# Designing a nanobody against a Parvarchaeum DUF424 protein

This site on the DUF424 domain-containing protein from Parvarchaeum sets acidic side chains beside aromatic and aliphatic ones, along strands with exposed backbone. A binder must accommodate charge, cover greasy surface and satisfy backbone hydrogen bonds within one small area. All structures and outcomes here are computed, and none reflects a measured affinity.

Target sequence: MAFSMKIHNKGESNEIIAVCDSALLGKTLNDDEKEIEFLVSPDFYGNETLEWDEIKIALIRGSNINIIGNDVVELASKEGIINQNNTIDINGIKHAQVYVI

Starting nanobody: QVQLVESGGGLVQPGGSLRLSCAASGFTYSIAAMGWYRQAPGKQRELVARFLSDGSTEYADSVKGRFTISGDNAKNTVYLQMNSLKPEDTAVYYCNALEVLDPNGNLVKKYWGQGTQVTVSS

Modelled complex:
């Protein structure tokens, strides 16, 4: 399993750690029933091929995270980083966000 | 409530021109893109042209060089100038808008107008 990560506003109060399954990079996920789309933009999620161990620490330490993909969501849930009840489904692909206000 | 109001369709001879317009209102959040799709009888709806909030544009290959999309972000309005019209351009043209639903601009909601008929016939 490979992932992409980008850290936005690193070291600031509005820092966001964005992670996706690498296979989703550049794709637009379209859910016709909900009339929604999700762009897995390299500008937001980076353009990397990283292993879980390389991103796990950042997700554990991060206050604000944004993740898309069934692999990253499952792994983050197993580590207690996210609650699966706070995920949304976009045509079979899970998305989760965690924010600290 | 969200409304997309289209105008400018009609009947035109091959080689002629039409200009479509679409005005959007009632959005709670910002609009990421507006554009035009079309659907001919028995065919799937296809993208014709899209105007993004950063001013960039996208076109279907079949209309490049003949159609021009432009926008007025202050009025949430887009225009489609259709020149050198061909019988294969005959379709119902639908205005489309994408409303940004998340702070990071990844998740959007799609909205559609009622459609306007364009018929290119001798």
């Amino acid at each position: 399993m490979a992932f992409s990560m980008k850290i936005h506003n690193k070291g600031e109060s509005n820092e966001i750690i964005a992670v996706c399954d690498s296979a989703l990079l550049g794709k637009t996920l379209n859910d016709d029933e909900k009339e929604i789309e999700f762009l897995v933009s390299p500008d937001f999620y980076g353009n990397e091929t990283l292993e879980w161990d390389e991103i796990k620490i950042a997700l554990i330490r991060g206050s604000n995270i944004n993740i898309i993909g069934n692999d990253v969501v499952e792994l983050a849930s197993k580590e207690g980083i996210i609650n699966q009840n706070n995920t949304i489904d976009i045509n079979g692909i899970k998305h989760a966000q965690v924010y600290v206000i | 409530q969200v409304q997309l109001v289209e105008s400018g369709g009609g009947l035109v001879q091959p080689g002629g021109s039409l200009r479509l317009s679409c005005a959007a209102s009632g959005f709670t959040y910002s609009i990421a893109a507006m554009g035009w799709y079309r659907q001919a009888p028995g065919k799937q709806r296809e993208l014709v042209a899209r105007f993004l909030s950063d001013g960039s544009t996208e076109y279907a290959d079949s209309v490049k060089g003949r159609f021009t999309i432009s926008g007025d972000n202050a009025k949430n309005t887009v225009y489609l100038q259709m020149n050198s019209l061909k019988p294969e351009d005959t379709a119902v043209y639908y205005c489309n808008a994408l409303e940004v639903l998340d702070p990071n601009g990844n998740l959007v909601k799609k909205y559609w107008g009622q459609g306007t008929q364009v018929t290119v016939s001798s």

Numbering is sequential along each chain and follows no antibody scheme. The starting nanobody binds in the model through CDR3, whose N106, V108 and K110 pair backbone to backbone with target L39, E37 and E35, respectively. Each design edits the incumbent, the best binder so far, and is compared with it.

Design 1. Compared with the incumbent, the binder carrying N104K/N106Y/K109I shows a predicted loss of affinity. In the incumbent, N104 hydrogen-bonds to target Y99, N106 to the backbone of target L39, and K109 to that of target K34. The variant has no reliable placement, so the cause is unclear, and the starting design stays.

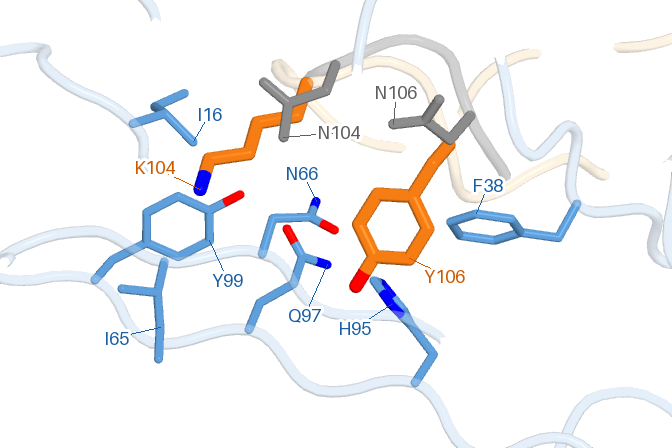
N106Y and N104K laid onto the earlier pose near target F38, N66 and Y99, with old side chains gray, new ones orange and target residues blue. Each close-up shows one of several predicted models, with close polar atoms joined by dashes; some don't hold up in repeat predictions, and the text doesn't count them.

Design 2. N104Y probably makes a better binder, according to the prediction. The asparagine lay against target F44 and hydrogen-bonded to Y99, whereas the tyrosine rests against both and reaches target I16. Covering more hydrophobic surface apparently outweighs losing that bond and the one from binder N106's side chain to target L39. N104Y is carried forward.

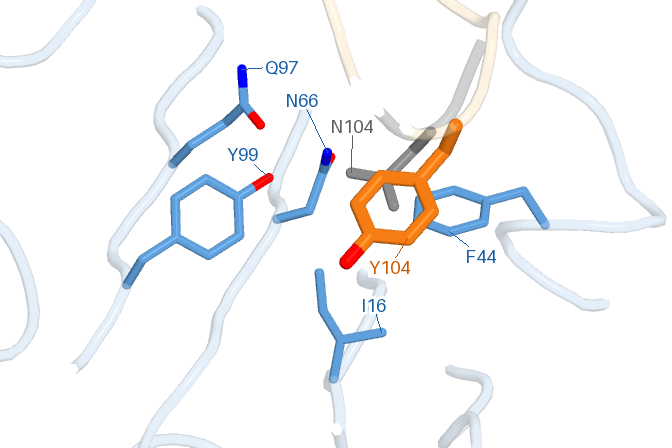
N104Y with target I16, F44 and Y99.

Design 3. For V108F, the computed consequence is a gain in complex formation. Like valine, phenylalanine lies against target E37 and keeps the backbone hydrogen bond to it. The unchanged contacts do not explain the gain, though a ring may cover the glutamate's carbon chain better. V108F joins the incumbent.

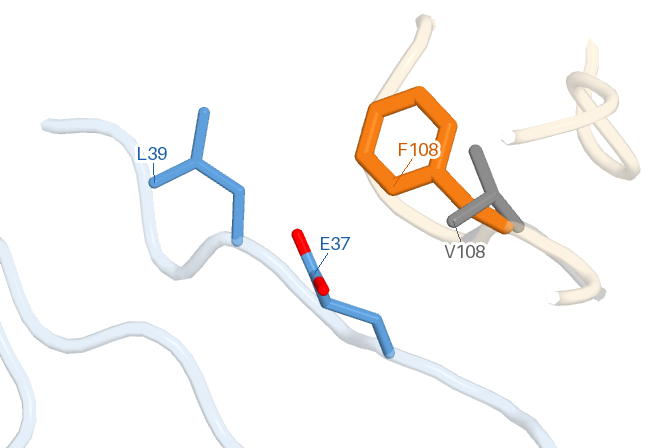
V108F with target E37 and L39.

Design 4. Y104E/K109Y is predicted to weaken binding greatly. It puts a carboxylate where the tyrosine met target I16, F44 and Y99, and removes the lysine that bonded to the target's K34 backbone and now lies against E35. Either edit could be responsible, and no dependable pose emerges. Both are dropped.

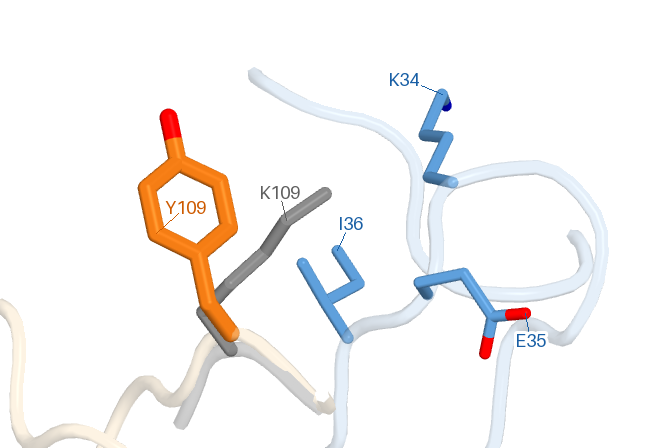
K109Y laid onto the earlier pose, with target K34, E35 and I36.

Design 5. Against the incumbent, the binder carrying R50K shows essentially no change in predicted affinity. This CDR2 arginine only grazes target E37, and lysine makes no lasting contact, so there seems little to lose in this pose. R50 stays.

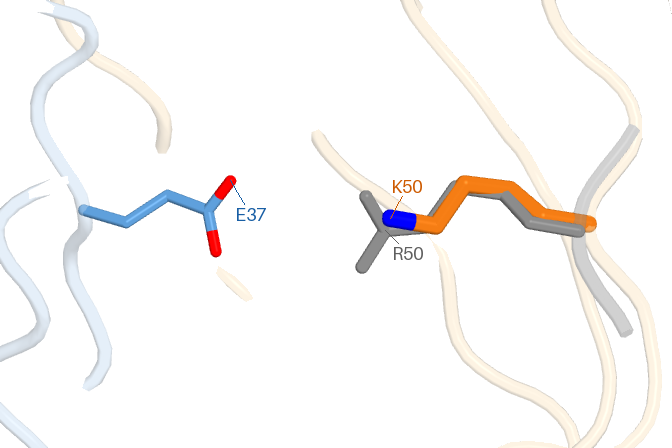
R50K with target E37.

Design 6. K109N is expected to make a worse binder. The lysine hydrogen-bonds to the backbone of target K34 and rests on E35, while the shorter, neutral asparagine only brushes target E35 and I36. Lost reach or lost charge beside an acidic stretch could account for this. K109 is retained.

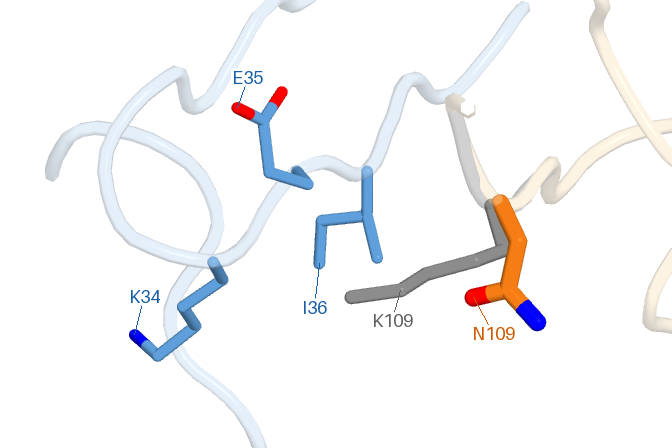
K109N with target K34, E35 and I36.

Design 7. The modelled effect of Y29F/Y104F/N106D on complex formation is a large loss. Y29, in CDR1, has no regular contact, and Y104F removes only a hydroxyl. N106D places a negative charge against target F38 and F44, a plausible penalty, but the variant cannot be placed reliably and the edits cannot be separated. None is kept.

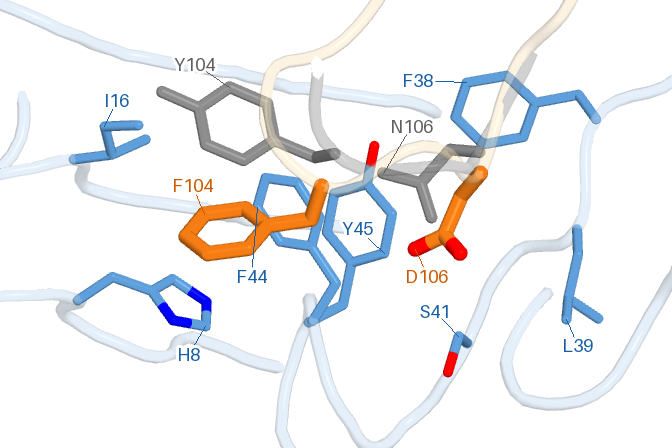
N106D and Y104F with target I16, F38, L39 and F44.

Design 8. K109R has no appreciable effect on predicted binding. Arginine loses the bond to target K34 and makes only glancing contact with E35 and I36, just as asparagine did. Since only arginine is tolerated, a long, positive side chain may matter more than that particular bond. The incumbent stands.

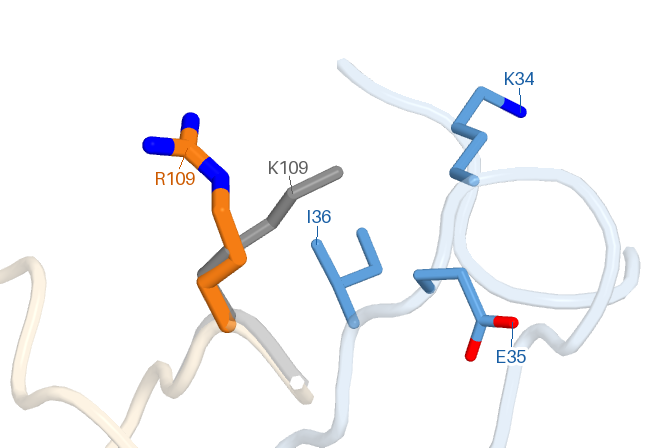
K109R with target K34, E35 and I36.

Design 9. Relative to the incumbent, N106W/L107R shows a large loss of predicted affinity. N106 sits against target F38 and F44, and L107 against target I36 and F38. Tryptophan may crowd the first spot, or arginine may bring unwelcome charge to the second, but there is no trustworthy pose to check. Both are discarded.

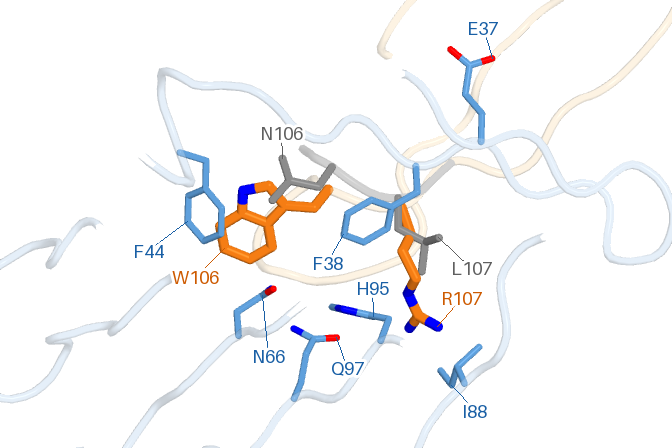
N106W and L107R with target F38, F44 and H95.

Design 10. Y104H/L107V is predicted to be a much worse binder. Both edits shrink side chains that cover hydrophobic surface, at target I16, F44 and Y99 for the first and I36 and F38 for the second. Poorer coverage is a reasonable guess, though the variant finds no convincing position. The incumbent remains.

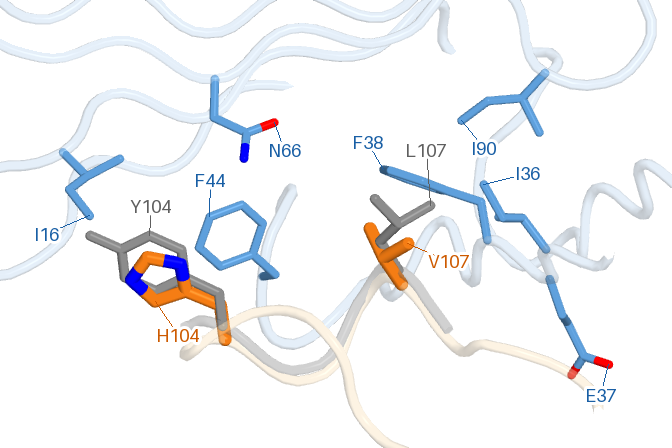
Y104H and L107V with target I16, I36, F38 and F44.

Design 11. For K110D, the computed result is a large loss in complex formation. The lysine forms a salt bridge with target D32 and lies along E35, I36 and E37. No reliable pose is found for the variant, but repulsion between aspartate and this acidic cluster is a likely cause. K110 stays.

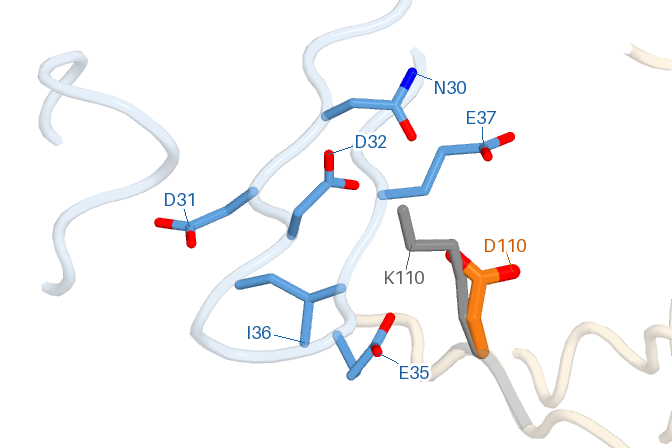
K110D laid onto the earlier pose, with target D32, E35 and E37.

Design 12. Y104L sharply weakens predicted binding. Leucine still touches target I16 and F44 but no longer reaches Y99. That small difference hardly explains so large a drop, although it shows that hydrophobicity alone is not enough here. Y104 is kept.

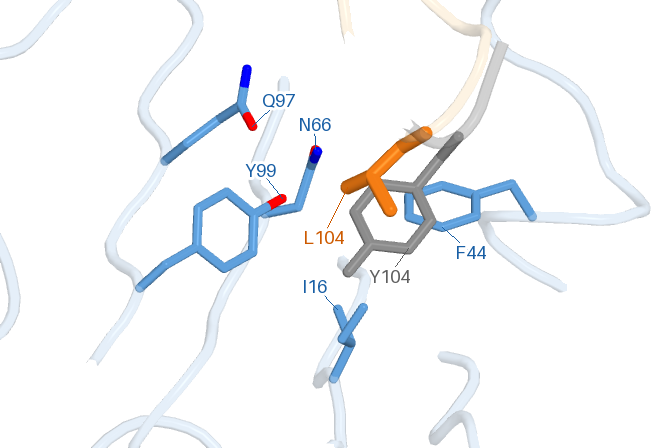
Y104L with target I16, F44 and Y99.

Design 13. Compared with the incumbent, the binder carrying N106L/K110R shows a predicted gain in affinity. Leucine keeps the backbone bond to target L39 and extends the packing from F38 and F44 to Y45. Arginine keeps the salt bridge to target D32, adds bridges to E35 and E37, and bonds to the D31 backbone, while binder L107 slips off target I36. Each edit suits its surroundings, but neither can be credited alone. Both are carried forward.

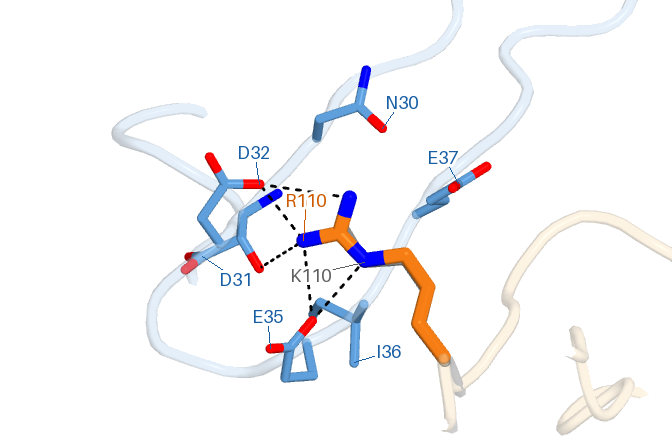
K110R with target D31, D32, E35 and E37.

Design 14. L107K probably makes a worse binder, by the prediction. Leucine now touches only target F38, whereas lysine touches both I36 and F38. The cost of holding a charge near these nonpolar residues may exceed the value of the added contact. L107 stays.

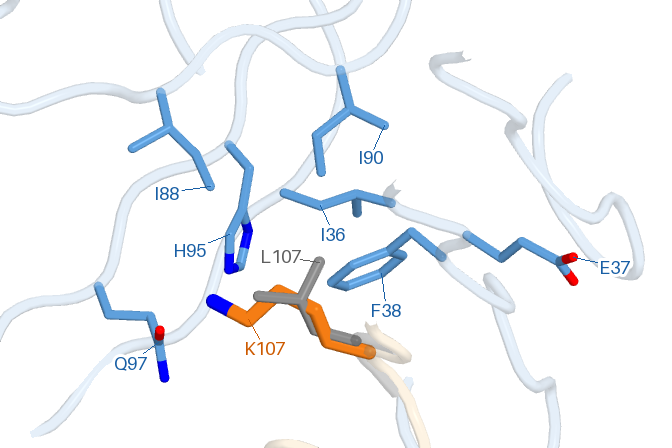
L107K with target I36, F38 and I90.

Design 15. The modelled consequence of Y104W/L106F/F108H is a large loss in complex formation. Tryptophan adds target N66, Q97 and Y99 to the I16 and F44 that tyrosine now touches, and binder L107 gains target I88. However, F106 trades target Y45 for S41, and H108 keeps its backbone bond to target E37 but loses the packing. A wider footprint need not mean a better fit, and no single edit can be blamed. All are dropped.

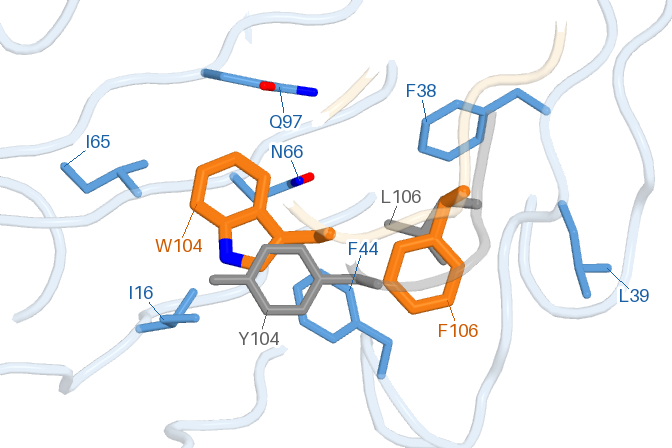
L106F and Y104W with target F38, F44, N66 and Q97.

Design 16. S30P/L52Y/L107Y improves predicted binding. Where leucine touched only target F38, Y107 also covers I36, I90 and H95 and hydrogen-bonds to H95. Binder R50 gains a salt bridge to target E37, R110 exchanges its bond to target D31 for one to N30, and K109 loses its contacts. Y107 is the likeliest contributor, but P30 in CDR1 and Y52 in CDR2 could act indirectly, though neither position makes steady contact before or after. All are kept.

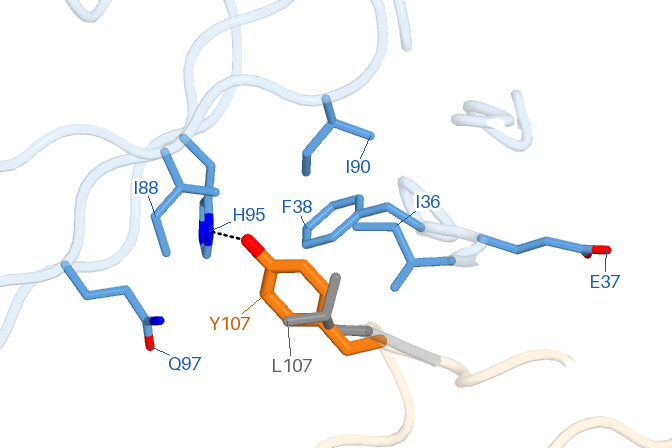
L107Y with target I36, F38, I90 and H95.

Design 16 is the best overall, carrying S30P/L52Y/N104Y/N106L/L107Y/V108F/K110R. Its predicted binding is far better than that of the start, and its modelled interface is moderately confident.

Final nanobody: QVQLVESGGGLVQPGGSLRLSCAASGFTYPIAAMGWYRQAPGKQRELVARFYSDGSTEYADSVKGRFTISGDNAKNTVYLQMNSLKPEDTAVYYCNALEVLDPYGLYFKRYWGQGTQVTVSS

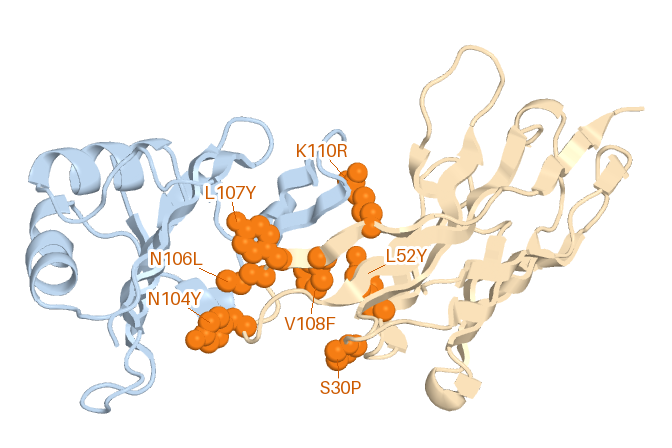
The final complex, with the target pale blue, the binder pale orange and side chains that differ from the start as orange spheres.

The predictions favor a CDR3 that pairs its backbone with the target's E35 to L39 strand through binder positions 106, 108 and 110. On the hydrophobic part of the site, they favor tyrosine at 104 against target I16 and F44, and phenylalanine at 108 over target E37. Leucine at 106, against target F38, F44 and Y45, and tyrosine at 107, reaching target I90 and H95, are also favored, though each arrived with other edits.

On the acidic part, the predictions favor positive charge at 110, with arginine bridging target D32, E35 and E37, and lysine or arginine at 109. Binder R50, L98 and W112 provide supporting contacts with target E37 and E35. The clearest things to avoid are aspartate at 110, leucine at 104, lysine at 107 and asparagine at 109, each of which lowers predicted binding on its own. Charge at 104 or 106, and large rings at 106, appear only in unsuccessful combinations, so the case against them is weaker.